User: The target is methylphosphotriester-DNA-protein-cysteine S-methyltransferase from Actinomycetes.

Target sequence: MNRDDLVRLRRARDRMDREYAEPLDIDALARTALMSPGHFQRSFRAAYGETPYAYLMTRRIERAKALLRRGDLTVTEVCLAVGCTSLGSFSSRFTELVGETPSAYRARPHESGAAIPACVAKRLTRPSRHRIRTAEPDEAP

Starting nanobody, numbered sequentially along the chain: QLQLVESGGGLVQAGGSMRLSCAASRNVEFDVVGWHRQAPGKQRELVAKILKSNPNYADSVKGRFTISRDNTKNTVYLQMNSLKVEDTAVYYCAAFDPIREERYWGQGTQVTVSS

A model of the two together, with the target as the first chain:
């Protein structure tokens, strides 16, 4: 894959990282990458090792973990917040990727939940190593 | 970046009804929008919140209060029925963006329930 294709794919991936809670729109992402929808999906898989849908779902589940660790949102609210429309499908995918149900994950103690920096919330990026811990108000708003 | 303006507060007799409105300066469909209240000498407490069409209520107001939204007006409502003197408080609209983990507060509106 050439450098120009990688730059174009990165722009689409960055958009997905910002907008992971939005419905998946392959046509819009392909336009962002200046590619046809078919070429985009093949090139994305070649570059990142997974389909755009699988990547999006991984980002959603990573975010769901962070939100569940807060303790101030129900499993249903977390499901909705990350862009999922079916609680059953969300729970199944979460369990597949995380190894336990969303309810079980939420219920157990989490040391890393206290370590997640609030500044990460300004960007729609995957969870990363923690810098600053903001024990923000436990429920929105 | 997000402004919230409450309206609808005032004086009402116990057993009466009142509706609060929270107008947002942008679409808040994907925010957790809700109402908190603070009575004199007490801590601010959650009253109700809504994300998309999913509401949640504090136990003390279940069955009496209803939260709803009109996305075409970027407005969230709190219908308060069967009001009690203990519902007297300043009511604050708040919005929480769960993606960015940013919280925004309105200025508050006074609700006074007289016996």

Reply: Every structure and outcome here reflects a computed view of the interface, not a laboratory measurement.

User: What's the verdict on p.Glu101Tyr in the nanobody?

Reply: Unfavourable, with weaker predicted binding. Glu101, in CDR3, forms salt bridges with the target's Arg63 and Arg70, and the mutant has no reliable pose. An uncharged ring is probably a poor substitute for a carboxylate beside these arginines. Glu101 stays.

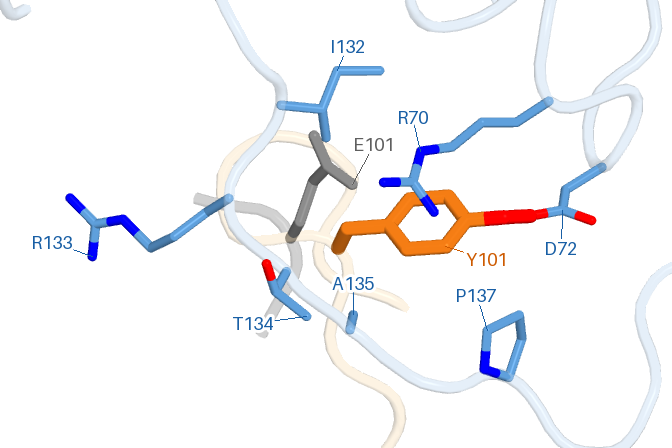
Close-up of p.Glu101Tyr, with the old side chain gray, the new one orange and target residues, including Arg70 and Asp72, blue. Only one of the repeated predictions is pictured each time, with dashes for its possible hydrogen bonds; the description keeps to bonds found in a majority of the models.

User: Does p.Phe30Lys improve binding to the target?

Reply: Yes, it is predicted to. Phe30, in CDR1, has no consistent partner, whereas lysine forms a salt bridge with Glu22 in a target loop. That pairing seems to outweigh the contacts that nanobody Lys52 loses with target Leu80 as the pose shifts. Lys30 enters the working design.

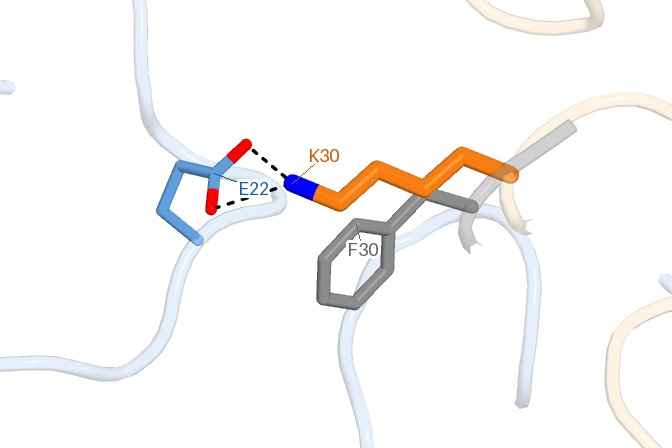
The p.Phe30Lys substitution beside target Glu22.

User: Would the p.Ile99Val mutant outcompete the working design?

Reply: No, it is expected to lose heavily. Ile99, in CDR3, rests against the target's Tyr20 and Ala21, while its backbone hydrogen-bonds to target Arg63. The mutant cannot be placed with confidence, perhaps because valine, one carbon smaller, fills this spot less well. Ile99 is kept.

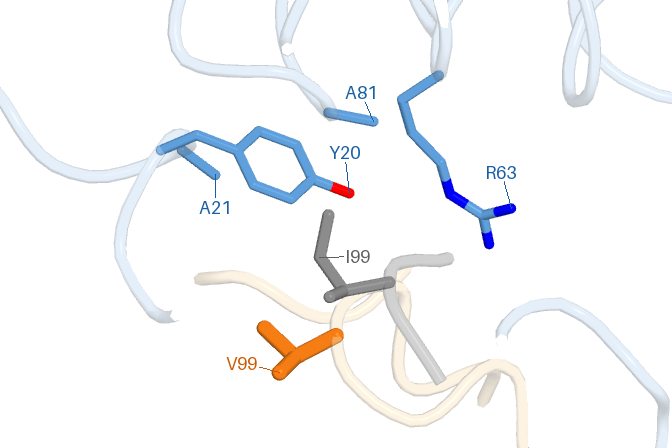
The p.Ile99Val mutant laid onto the earlier pose, with target Tyr20, Ala21 and Arg63.

User: Is p.Phe96Leu likely to hurt the interaction?

Reply: Yes, the prediction is that it does. Phe96, in CDR3, lies against target Arg70, while leucine makes no lasting contact. A flat ring probably suits the arginine better. Nanobody Glu101 settles against Arg70 in the shifted pose, apparently without compensating, so Phe96 remains.

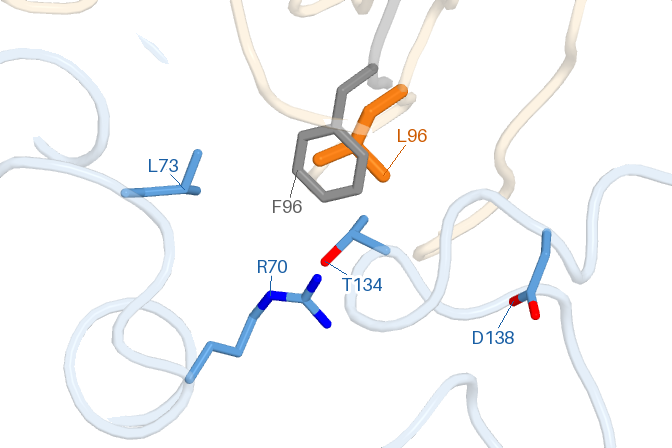
The p.Phe96Leu substitution near target Arg70 and Leu73.

User: What's the verdict on p.Arg103Gln?

Reply: Strongly favourable: predicted binding improves greatly. Arg103, in CDR3, forms a salt bridge with target Asp72 but also sits near the positive charge of target Arg70. Glutamine holds no steady contact in the shifted pose, which suggests that relieving the repulsion is worth more than the bridge. The working design now carries p.Phe30Lys/p.Arg103Gln.

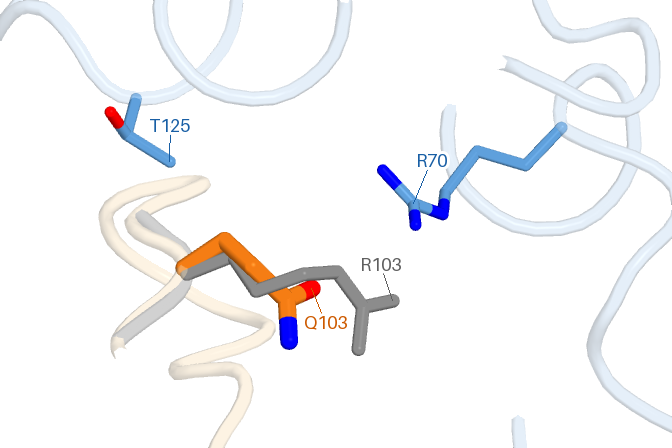
The p.Arg103Gln site near target Arg70 and Thr125, with the old binder laid onto the new pose.

User: Does p.Lys49Arg improve binding?

Reply: No, it is modelled as roughly neutral. At this CDR2 position, both residues hydrogen-bond to the backbone of target Asp72 and form a salt bridge with target Glu77. The pose moves and lysine's packing against Glu77 goes, but the shared polar contacts seem to be what counts. Lys49 stays.

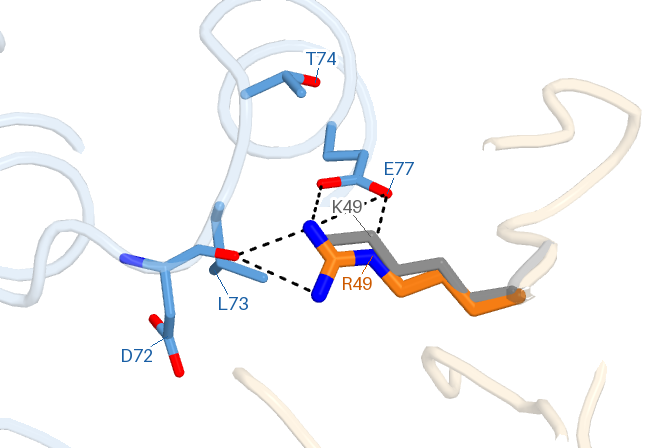
The p.Lys49Arg site near target Asp72 and Glu77, with the old binder laid onto the new pose.

User: Would p.Asn56Lys outcompete the working design?

Reply: No, it is predicted to lose by a wide margin. Asn56, in CDR2, hydrogen-bonds to target Glu77. Despite its complementary charge, lysine lies against target Thr74 instead, and the altered pose separates nanobody Ile99 from target Ala21. The longer side chain may simply not fit the original geometry. Asn56 is retained.

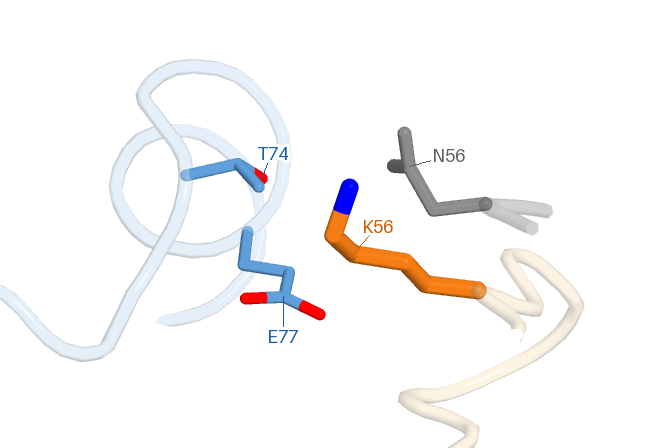
The p.Asn56Lys substitution with target Thr74 and Glu77.

User: Is p.Gln103Tyr likely to hurt the interaction?

Reply: No, predicted binding stays about the same. Where glutamine has no regular partner, tyrosine hydrogen-bonds to target Asp72. As the pose adjusts, nanobody Phe96 meets target Leu73 and nanobody Glu101 bridges to target Arg70. Nanobody Ile99 gains a backbone hydrogen bond to target Arg63 but loses target Ala21. These contacts do not explain the lack of benefit, and Gln103 stays.

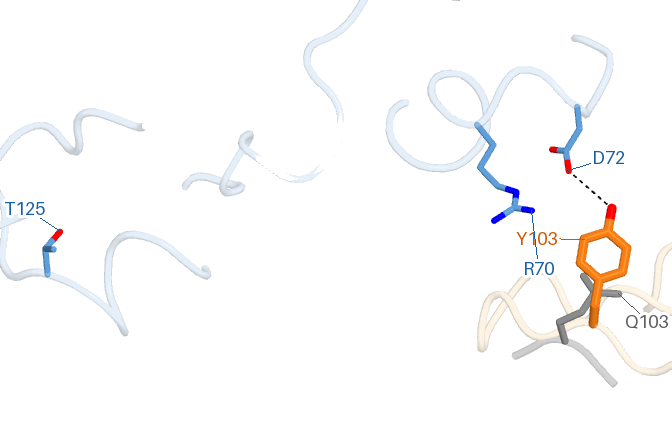
The p.Gln103Tyr substitution with target Arg70, Asp72 and Thr125.

User: What's the verdict on p.Leu51Asn?

Reply: Very unfavourable, with much weaker predicted binding. Leu51, in CDR2, nestles against Glu77, Leu80 and Ala81 on a target helix, and the mutant yields no trustworthy pose. Asparagine is similar in size but polar, so it probably suits this largely nonpolar patch poorly. Leu51 remains.

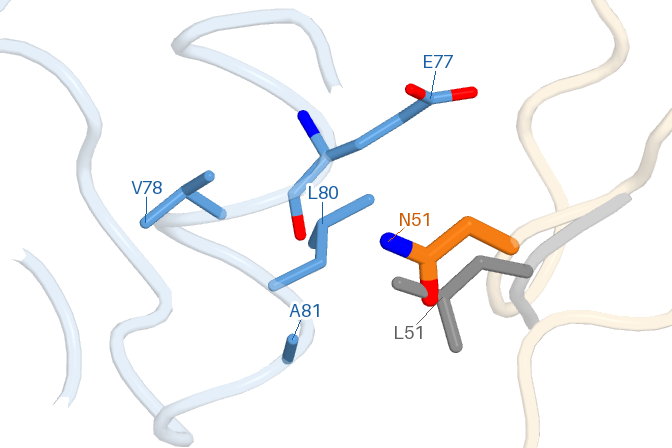
The p.Leu51Asn mutant laid onto the earlier pose, with target Glu77, Leu80 and Ala81.

User: Does p.Leu51Gly improve binding?

Reply: No, it makes predicted binding far worse. Glycine removes the side chain that covers that helical patch, and the pose is again uncertain. Together, the two substitutions suggest a need for hydrophobic bulk, so the working design keeps leucine.

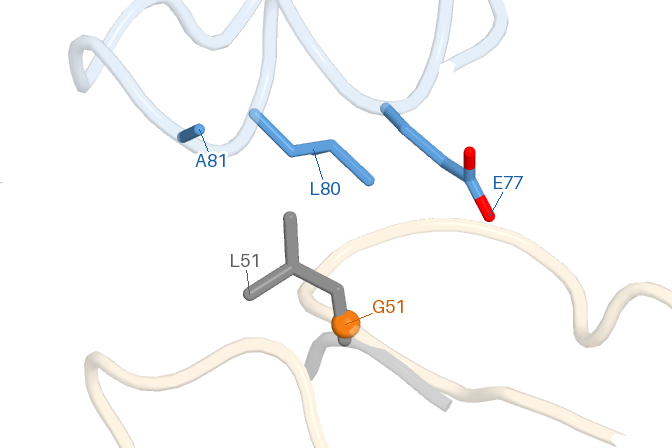
The p.Leu51Gly mutant laid onto the earlier pose, with target Glu77, Leu80 and Ala81.

User: Would p.Glu102Thr outcompete the working design?

Reply: Plausibly not; they look evenly matched in the predictions. Neither residue at this CDR3 position steadily engages the target, which may explain the tolerance, although the pose shifts and nanobody Ile99 loses touch with target Ala21. The substitution is not carried forward.

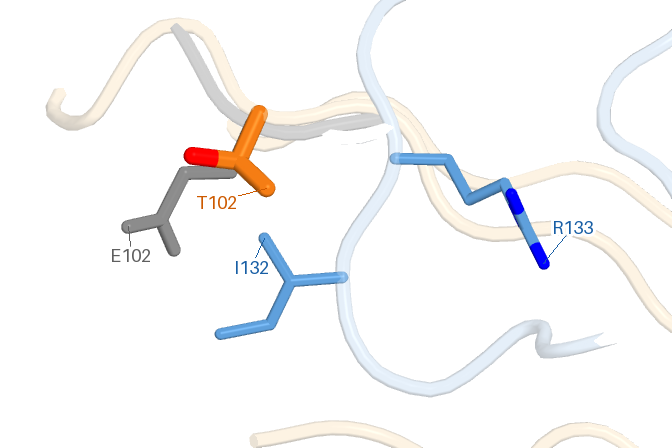
The p.Glu102Thr site near target Ile132 and Arg133, with the old binder laid onto the new pose.

User: Is p.Asn54Leu likely to hurt the interaction?

Reply: No, it is expected to help. Asn54, in CDR2, touches only target Leu80, whereas leucine, in an adjusted pose, also reaches Thr76 and Glu77 on the same helix. It probably buries more nonpolar surface beside nanobody Leu51. Leu54 joins the working design.

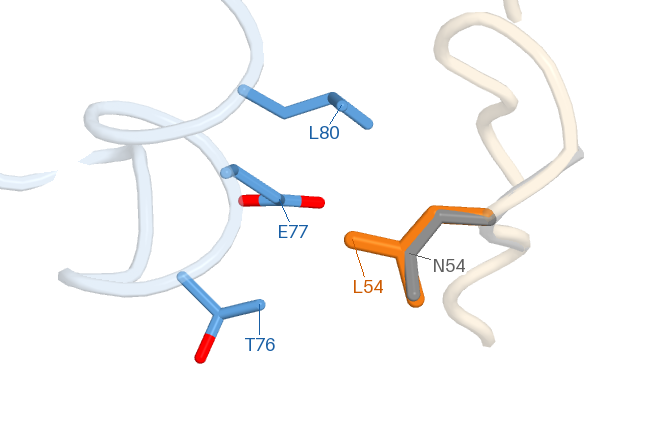
The p.Asn54Leu site near target Thr76, Glu77 and Leu80, with the old binder laid onto the new pose.

User: What's the verdict on p.Phe96Gly?

Reply: Unfavourable, with far weaker computed binding. Phe96 now sits against target Leu67 and Arg70, and glycine holds neither. The nanobody shifts, and its Pro98, Ile99 and Glu101 lose packing against target Leu67, Ala21 and Arg63, respectively, though the Pro98 backbone gains a hydrogen bond to Arg70. The ring appears to support the surrounding CDR3 loop, and it stays.

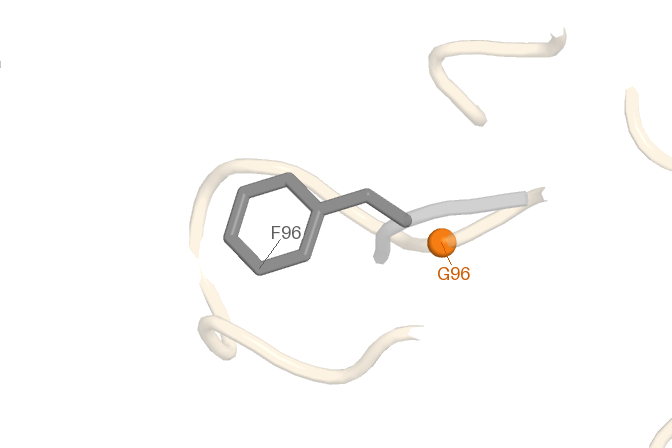
The p.Phe96Gly site, with the old binder laid onto the new pose and no target residue close enough to draw.

User: Does p.Ile99Val improve binding now that Gln103 and Leu54 are present?

Reply: No, predicted binding is worse, though the drop is smaller than before. Valine still touches target Tyr20 in a shifted pose, but lacks isoleucine's contact with target Ala21 and its backbone hydrogen bond to target Arg63. The extra carbon again seems useful, so Ile99 is kept.

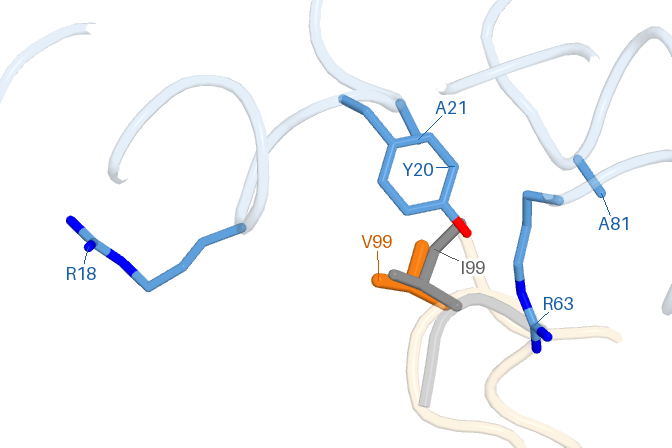
The p.Ile99Val substitution with target Tyr20, Ala21 and Arg63.

User: Would p.Phe96Trp outcompete the working design?

Reply: No, it is predicted to fall far behind. Tryptophan keeps the contacts with target Leu67 and Arg70 and adds target Leu73, so contacts alone do not explain the loss. The larger ring may push the nanobody into a less favourable pose. Phe96 stays.

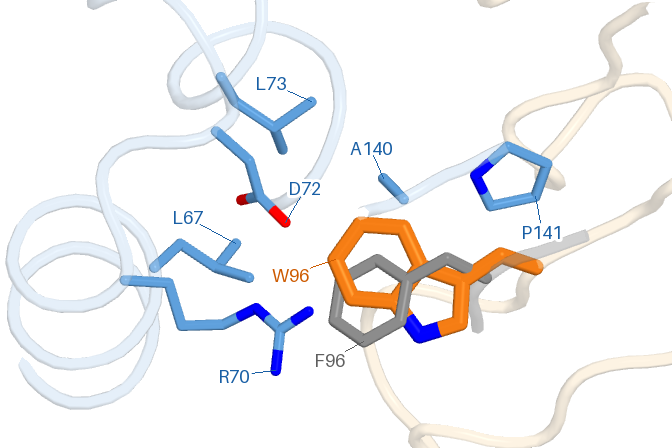
The p.Phe96Trp substitution with target Leu67, Arg70 and Leu73.

User: Which design ranks best overall?

Reply: The p.Phe30Lys/p.Asn54Leu/p.Arg103Gln mutant, which has a confidently modelled interface and far better predicted binding than the start.

Its sequence: QLQLVESGGGLVQAGGSMRLSCAASRNVEKDVVGWHRQAPGKQRELVAKILKSLPNYADSVKGRFTISRDNTKNTVYLQMNSLKVEDTAVYYCAAFDPIREEQYWGQGTQVTVSS

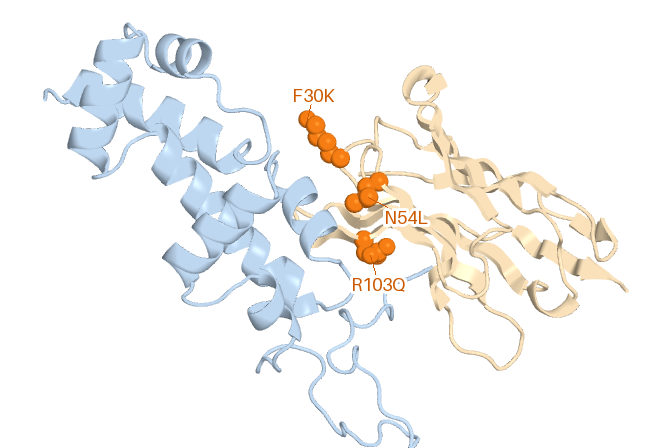
The whole final complex, with the target pale blue, the nanobody pale orange and the substituted side chains as orange spheres.

User: What does this target want from a binder?

Reply: The predictions favour well-fitted hydrophobic side chains. Nanobody Leu51 and Leu54 cover the target helix from Thr76 to Ala81, Phe96 meets target Leu67 and Arg70, Pro98 meets target Leu67 and Ala81, and Ile99 reaches target Tyr20 and Ala21.

They also favour complementary charges: Lys30 for target Glu22, lysine or arginine at 49 for target Glu77, and Glu101 for target Arg63. Position 103 does better uncharged, as glutamine or tyrosine, while 102 tolerates threonine.

On the nanobody, they argue against arginine at 103, tyrosine at 101, lysine at 56, asparagine or glycine at 51, shortening Ile99, and making Phe96 either smaller or larger.